Scientist: The target is ribosomal-protein-alanine N-acetyltransferase from Thalassovita: MTDEELARIHRAAFSAQRPWTASEFQSLQQSPHVFLVCSDHAFALGRVIAGEAELLTLATEPVFQGQGQGRSVLEQYHATARTRGAETSFLDVAENNLAALHLYRTAGYDQTAKRPGYYRQPDGSTVAALLLARSLISGWSKSTPES

The starting minibinder is: MSKSEFLHILWAAVRDAAREAAAAGEDRFLIPEEEIEELTEFLREYDEGFAEVARDALREVAGERDVDEAMLRVYEIIRREMEEREERER

Computed backbone of the complex, before any changes:
Amino acid sequence: MTDEELARIHRAAFSAQRPWTASEFQSLQQSPHVFLVCSDHAFALGRVIAGEAELLTLATEPVFQGQGQGRSVLEQYHATARTRGAETSFLDVAENNLAALHLYRTAGYDQTAKRPGYYRQPDGSTVAALLLARSLISGWSKSTPES
Amino acid sequence: MSKSEFLHILWAAVRDAAREAAAAGEDRFLIPEEEIEELTEFLREYDEGFAEVARDALREVAGERDVDEAMLRVYEIIRREMEEREERER
Repeated sequence: MTDEELARIHRAAFSAQRPWTASEFQSLQQSPHVFLVCSDHAFALGRVIAGEAELLTLATEPVFQGQGQGRSVLEQYHATARTRGAETSFLDVAENNLAALHLYRTAGYDQTAKRPGYYRQPDGSTVAALLLARSLISGWSKSTPES
Repeated sequence: MSKSEFLHILWAAVRDAAREAAAAGEDRFLIPEEEIEELTEFLREYDEGFAEVARDALREVAGERDVDEAMLRVYEIIRREMEEREERER
């Protein structure tokens, strides 16, 4: 997936705010700590520093949303983050982004903090950011459906 | 609020400042003192000691060019605070 394709998908998925540009995607990917995972119609960009993973953005082409592609790239992001040594994964999400919240909650993320007024809209209103987190290493030995 | 939660809030501030600098065509990110004070006051609701450490960390990395270096420095500062607290906790 090219940087132009990433920017196009991001713009289509996040129409209410300034989308990330192709050059921003290119610049971020120059960091040795940043990685990209892709499917045909979705991507996730992550960063791992010192055992901490940050999901920088995750976008699915609008016409292909609701088909599990966002979840697929999120799982790929987790796998790659683990390979890079991450023990936890963090992200910020607008409190009114209900589809993303559903995706992350069902992927094992819990809300850990709330920043009022974090996202400023063009009309002057604000939206809180929710900080969500999950462990990336505890699930391996925790899975005990019946002992 | 966990120490990792403080870390990621600070990392978000660094990331946002770097993006604002890039949009303005600047190669160094600035974190205005007003924004540092606002973030510090927010953090004080959870933990005054960490809020002071956070303020000092943001002041130290403001003006950097390399976002990765700034994030690593913030991580080291927060990790040191974590270690000090674990030694004091009873």

Colleague: All structures and binding effects here are computed, not measured, and may be mistaken.

Scientist: In the binder, Asp16 hydrogen-bonds to target Tyr118, while Asp68 bonds to target Ser31 and touches His33. True or false: Asp16Met/Asp68Tyr strengthens predicted binding.

Colleague: False; predicted binding gets far weaker, with no reliable pose. Losing small polar partners for those target residues may be why, though either change could be responsible.

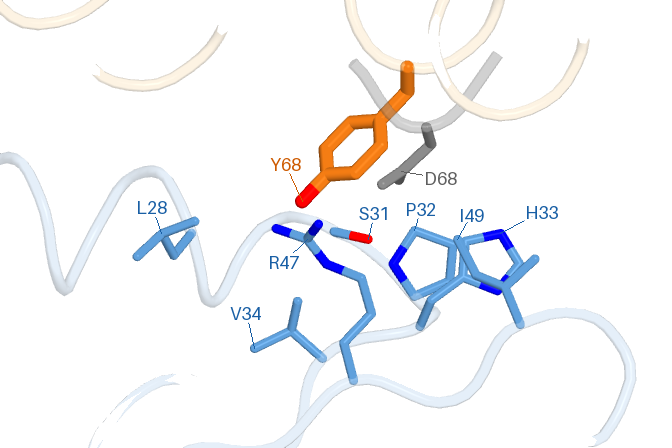
Asp68Tyr overlaid on the earlier pose near Ser31 and His33, with the old side chain gray, the new orange and target residues blue. Dashes in these pictures mark polar contacts in a single prediction; some don't hold up in repeat predictions, and the text doesn't count them.

Scientist: In which direction does Asp16Tyr alone, replacing that partner of target Tyr118, push predicted binding?

Colleague: Downward. The new ring only grazes Tyr118, and binder Arg15 also loses its hydrogen bond there. Aspartate probably supports a polar arrangement that tyrosine disturbs.

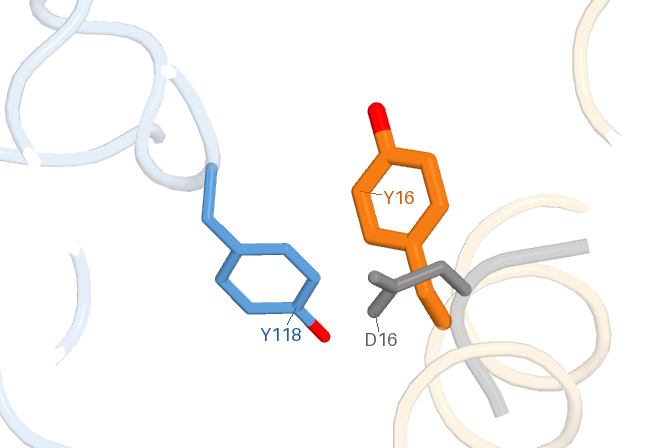
Asp16Tyr beside target Tyr118.

Scientist: Ser4 and His8, in the binder's first helix, both hydrogen-bond to target Glu52 and touch Phe90. Does Ser4Glu/His8Glu do anything to predicted binding?

Colleague: Yes, it weakens it greatly, leaving no trustworthy pose. The added negative charges are probably repelled by target Glu52 and Glu54.

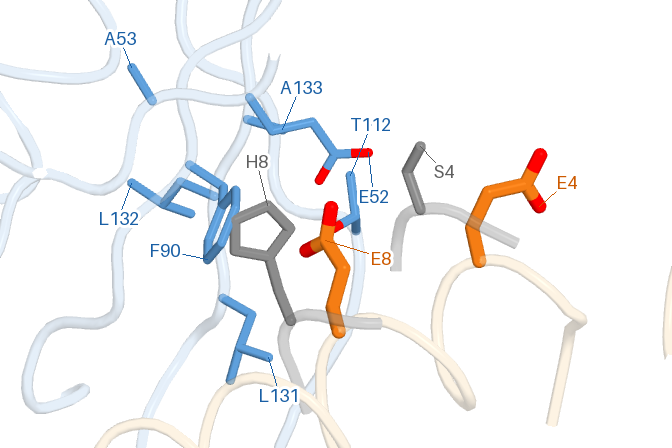
Ser4Glu/His8Glu near target Glu52 and Phe90.

Scientist: Binder Trp11 rests against target Ile49 and Glu52, and Asp16 bonds to Tyr118. Does Trp11Val/Asp16Phe weaken or strengthen predicted binding?

Colleague: It weakens it sharply. Val11 touches target Phe90 instead, and Phe16 meets Tyr118 but cannot hydrogen-bond. Reduced reach and lost polar contacts could both contribute.

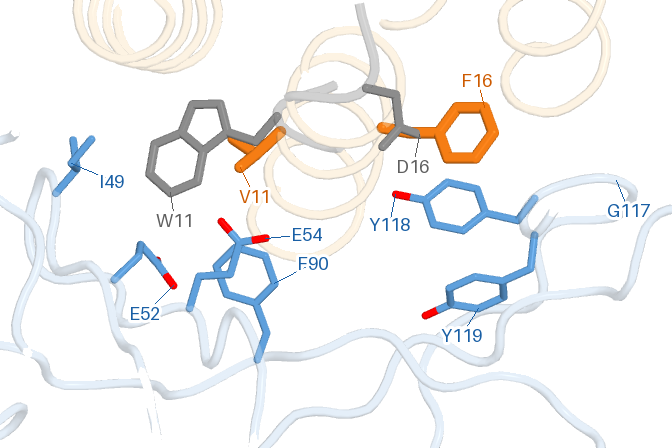
Trp11Val/Asp16Phe with target Ile49, Glu52, Phe90 and Tyr118.

Scientist: Binder Leu7 touches target Glu52, and Leu39, in the second helix, brushes target Arg115. Does Leu7Ile/Leu39Ile make the modelled association less stable?

Colleague: No, it is predicted to be more stable, so this mutant becomes the baseline. Ile7 has no steady target contact, Ile39 still brushes Arg115, and binder Trp11 now reaches Phe90. The contacts don't clearly explain the gain.

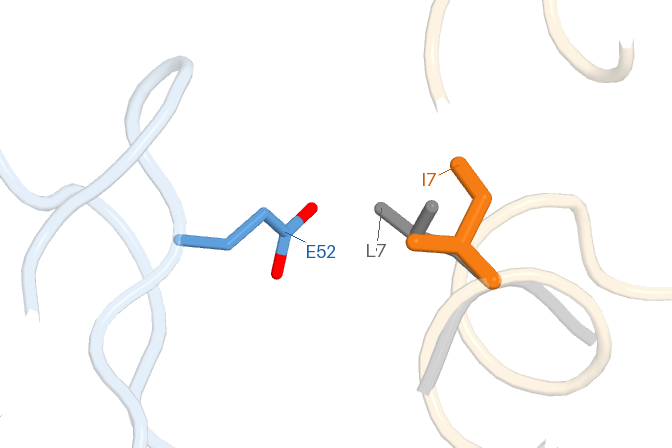
Leu7Ile beside target Glu52.

Scientist: Binder His8 bonds to target Glu52, and Asp68 to Ser31. If His8Asp/Asp68Glu were the only difference from the baseline, would predicted binding stay the same?

Colleague: No, it would fall steeply. Glu68 keeps the Ser31 bond and adds a salt bridge to target Arg47, but Asp8 sits near negative Glu52. That repulsion is the likelier culprit.

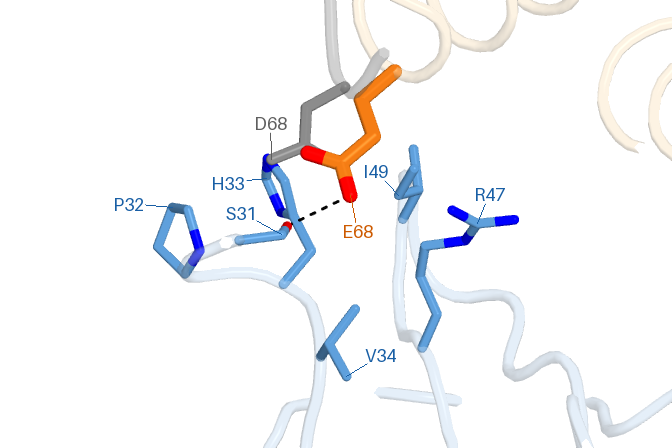
Asp68Glu with target Ser31, His33 and Arg47.

Scientist: Binder Ile7 has no steady partner, while Phe42 lies against target Lys114, Arg115 and Pro116. True or false: Ile7Leu/Phe42Arg strengthens predicted binding.

Colleague: False; predicted binding is much weaker, and no dependable pose emerges. The starting design tolerates Leu7, so I suspect Arg42, which swaps a ring for positive charge beside a positive target loop.

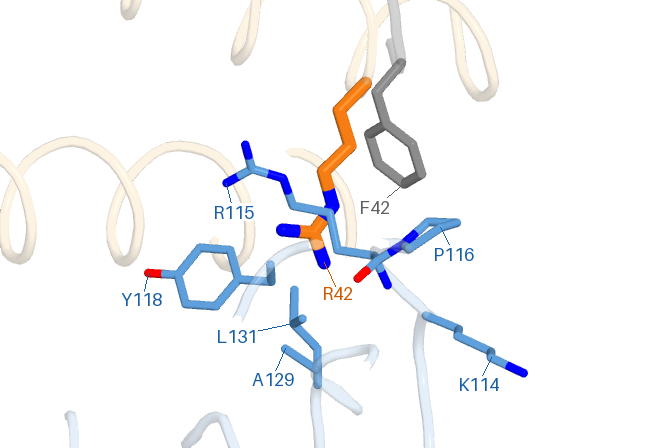
Phe42Arg overlaid on the earlier pose near target Lys114, Arg115 and Pro116.

Scientist: Binder Asp16 still bonds to target Tyr118. In which direction does Asp16Tyr push predicted binding on this baseline?

Colleague: Downward again. Tyr16 now lies against Tyr118 and hydrogen-bonds to target Arg120, but these contacts apparently don't replace the aspartate's bond.

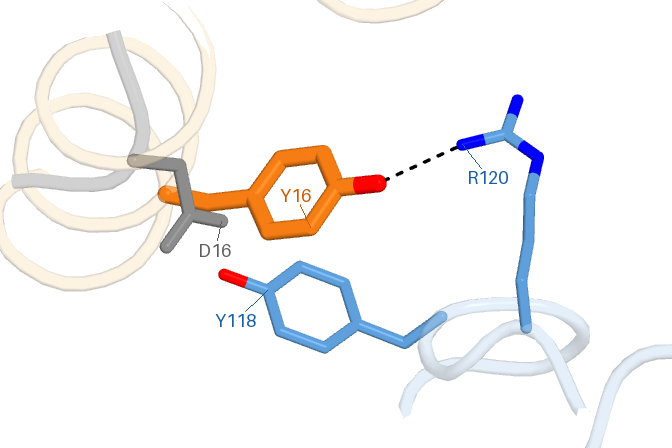
Asp16Tyr with target Tyr118 and Arg120.

Scientist: Binder Trp11 touches target Ile49, Glu52 and Phe90. Does Trp11Arg do anything to predicted binding?

Colleague: Yes, it strengthens it, and this becomes the baseline. Arg11 still touches Ile49 and hydrogen-bonds to its backbone, while binder His8 switches its bond from target Glu52 to Asp92. A long, positive hydrogen-bond donor plausibly suits these acidic strands.

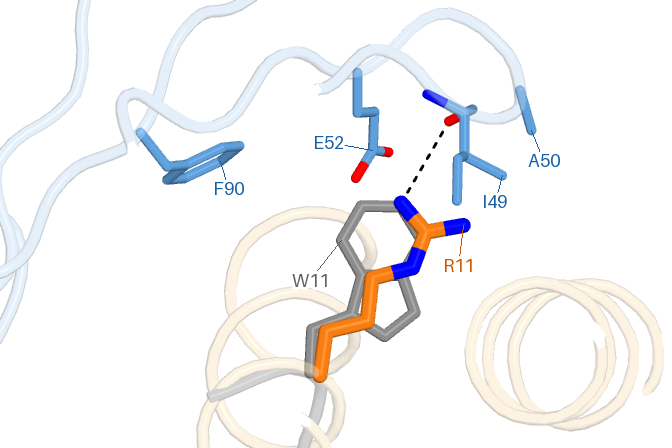
Trp11Arg with target Ile49, Glu52 and Phe90.

Scientist: Binder Ser4 bonds to target Glu52 and touches Phe90; Glu84, in the fourth helix, has no steady target contact. Does Ser4Thr/Glu84Arg weaken or strengthen predicted binding?

Colleague: It weakens it considerably. Thr4 only skims those residues, and Arg84 finds no partner. The lost Glu52 bond may matter, though this pair can't establish that.

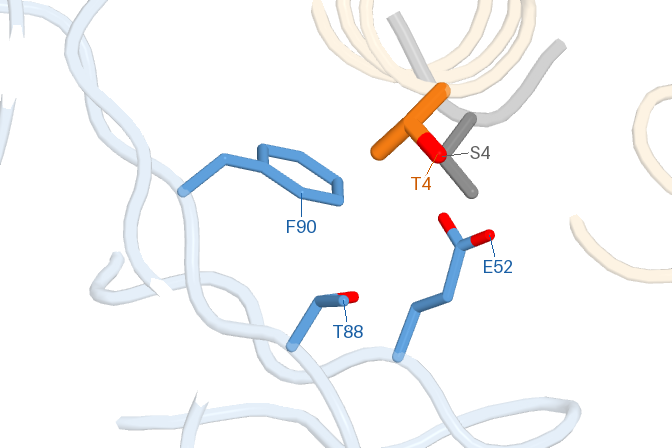
Ser4Thr with target Glu52, Thr88 and Phe90.

Scientist: Ser4Thr/Ile39Leu replaces that same serine and the isoleucine brushing target Arg115. Does it make the modelled association less stable?

Colleague: Yes, much less stable in the prediction. Leu39 still brushes Arg115, but Thr4 has no steady contact, and binder His8 loses its bond to target Asp92. The first helix may be seated less well.

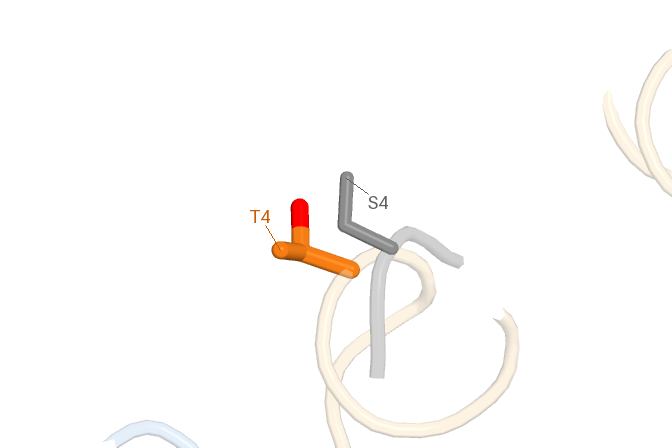
Ser4Thr, with the old binder overlaid on the new pose and no target residue near enough to draw.

Scientist: Binder His8 bonds to target Asp92 and touches Glu54, Phe90 and Leu131; Asp68 bonds to Ser31. With only His8Asp/Asp68Arg, would predicted binding stay the same?

Colleague: No, it would drop heavily, with no credible pose. Asp8 would face acidic residues, and Arg68 would approach target Arg47, so either could meet repulsion.

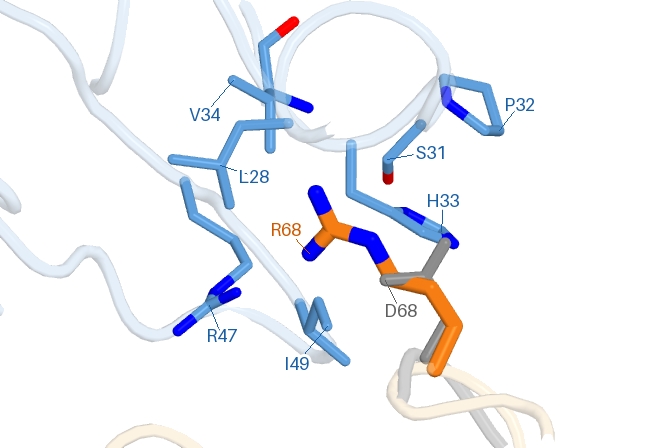
Asp68Arg overlaid on the earlier pose near target Ser31, His33 and Arg47.

Scientist: True or false: Ser4Thr alone, replacing the serine that contacts target Glu52 and Phe90, strengthens predicted binding.

Colleague: False; predicted binding gets far weaker. Thr4 touches Phe90 but loses the Glu52 bond, perhaps because its extra methyl turns the hydroxyl away. This change could account for both earlier threonine results.

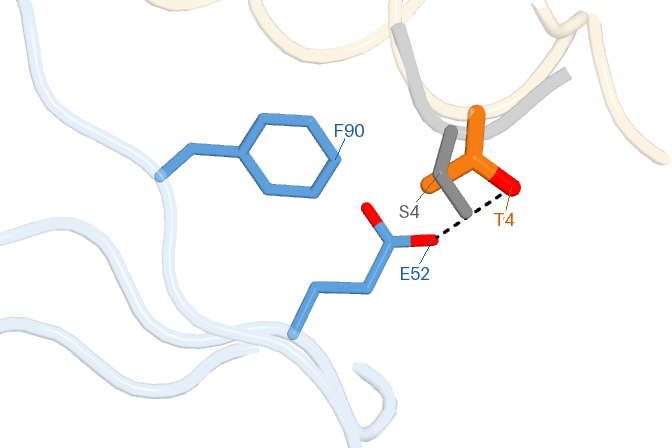
Ser4Thr with target Glu52 and Phe90.

Scientist: Next to that serine, binder Glu5 touches target Phe90 and Thr112. In which direction does Ser4Thr/Glu5Leu push predicted binding?

Colleague: Upward, giving a new baseline. Thr4 now meets target Thr88, Leu5 meets Ala113, and binder Arg11 gains a bond to target Glu52's backbone. Since Ser4Thr alone is unfavorable, Leu5 makes the difference, perhaps by letting the helix settle differently against a largely nonpolar patch. Its effect without Thr4 is unknown.

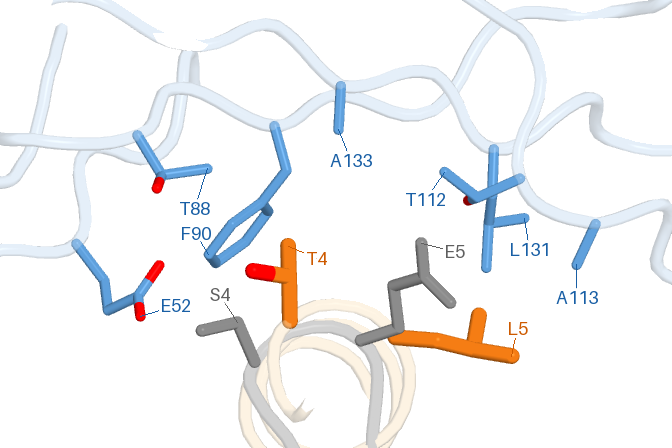
Ser4Thr/Glu5Leu with target Thr88, Phe90, Thr112 and Ala113.

Scientist: Met71, in the binder's fourth helix, lies against target Ile49. Does Met71Asp do anything to predicted binding?

Colleague: Yes, it weakens it greatly. Asp71 still touches Ile49 and forms a salt bridge with target Arg47, but it also approaches Glu54. Repulsion and poorer nonpolar contact probably outweigh the bridge.

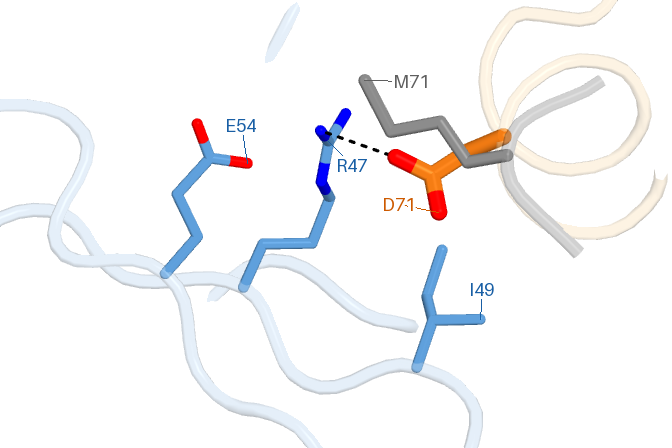
Met71Asp with target Arg47, Ile49 and Glu54.

Scientist: Binder Ile7 now touches target Glu52, and Ile39 brushes Arg115. Does Ile7His/Ile39Gln weaken or strengthen predicted binding?

Colleague: It weakens it sharply, although His7 hydrogen-bonds to Glu52 and Gln39 to Arg115. Binder Arg19 loses its bonds to the backbone of target Arg18 and Pro19. The isoleucines may help hold the binder's shape, but the cause is uncertain.

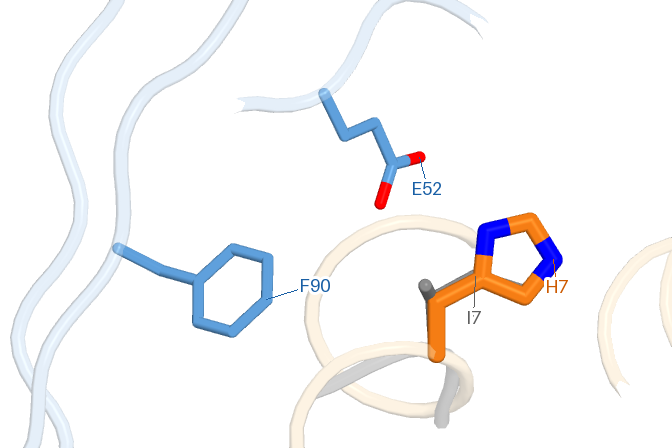
Ile7His with target Glu52 and Phe90.

Scientist: Which design comes out best?

Colleague: The one carrying Ser4Thr/Glu5Leu/Leu7Ile/Trp11Arg/Leu39Ile, predicted to bind far better than the start, with a confidently modelled interface: MSKTLFIHILRAAVRDAAREAAAAGEDRFLIPEEEIEEITEFLREYDEGFAEVARDALREVAGERDVDEAMLRVYEIIRREMEEREERER

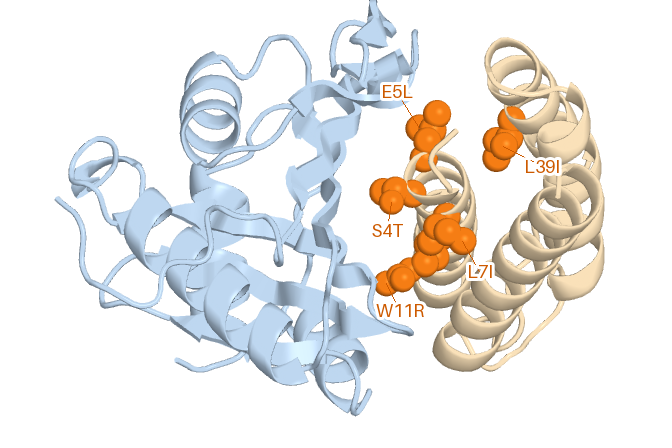
The final complex, with the target pale blue, the binder pale orange and changed side chains as orange spheres.

Scientist: So what does this target want from a binder?

Colleague: The predictions favor a first helix with hydrogen-bond donors facing the target's acidic strands. Binder His8 bonds to Asp92, Arg11 to the Ile49 and Glu52 backbone, and Arg11 and Arg15 form salt bridges with Glu54. Further along, binder Asp16 bonds to target Tyr118, and Arg19 pairs with Glu24. From the fourth helix, Asp68 bonds to target Ser31.

Around these, they favor nonpolar binder residues: Leu5 against target Ala113, Phe42 against the Arg115 loop, Met71 against Ile49, and isoleucines at 7 and 39.

They argue against tyrosine at binder position 16, aspartate at 71, and Thr4 without Leu5. From paired changes, they also cast doubt on acids at 8, arginine at 42, and polar residues at 7 and 39. An added hydrogen bond or salt bridge does not guarantee better predicted binding.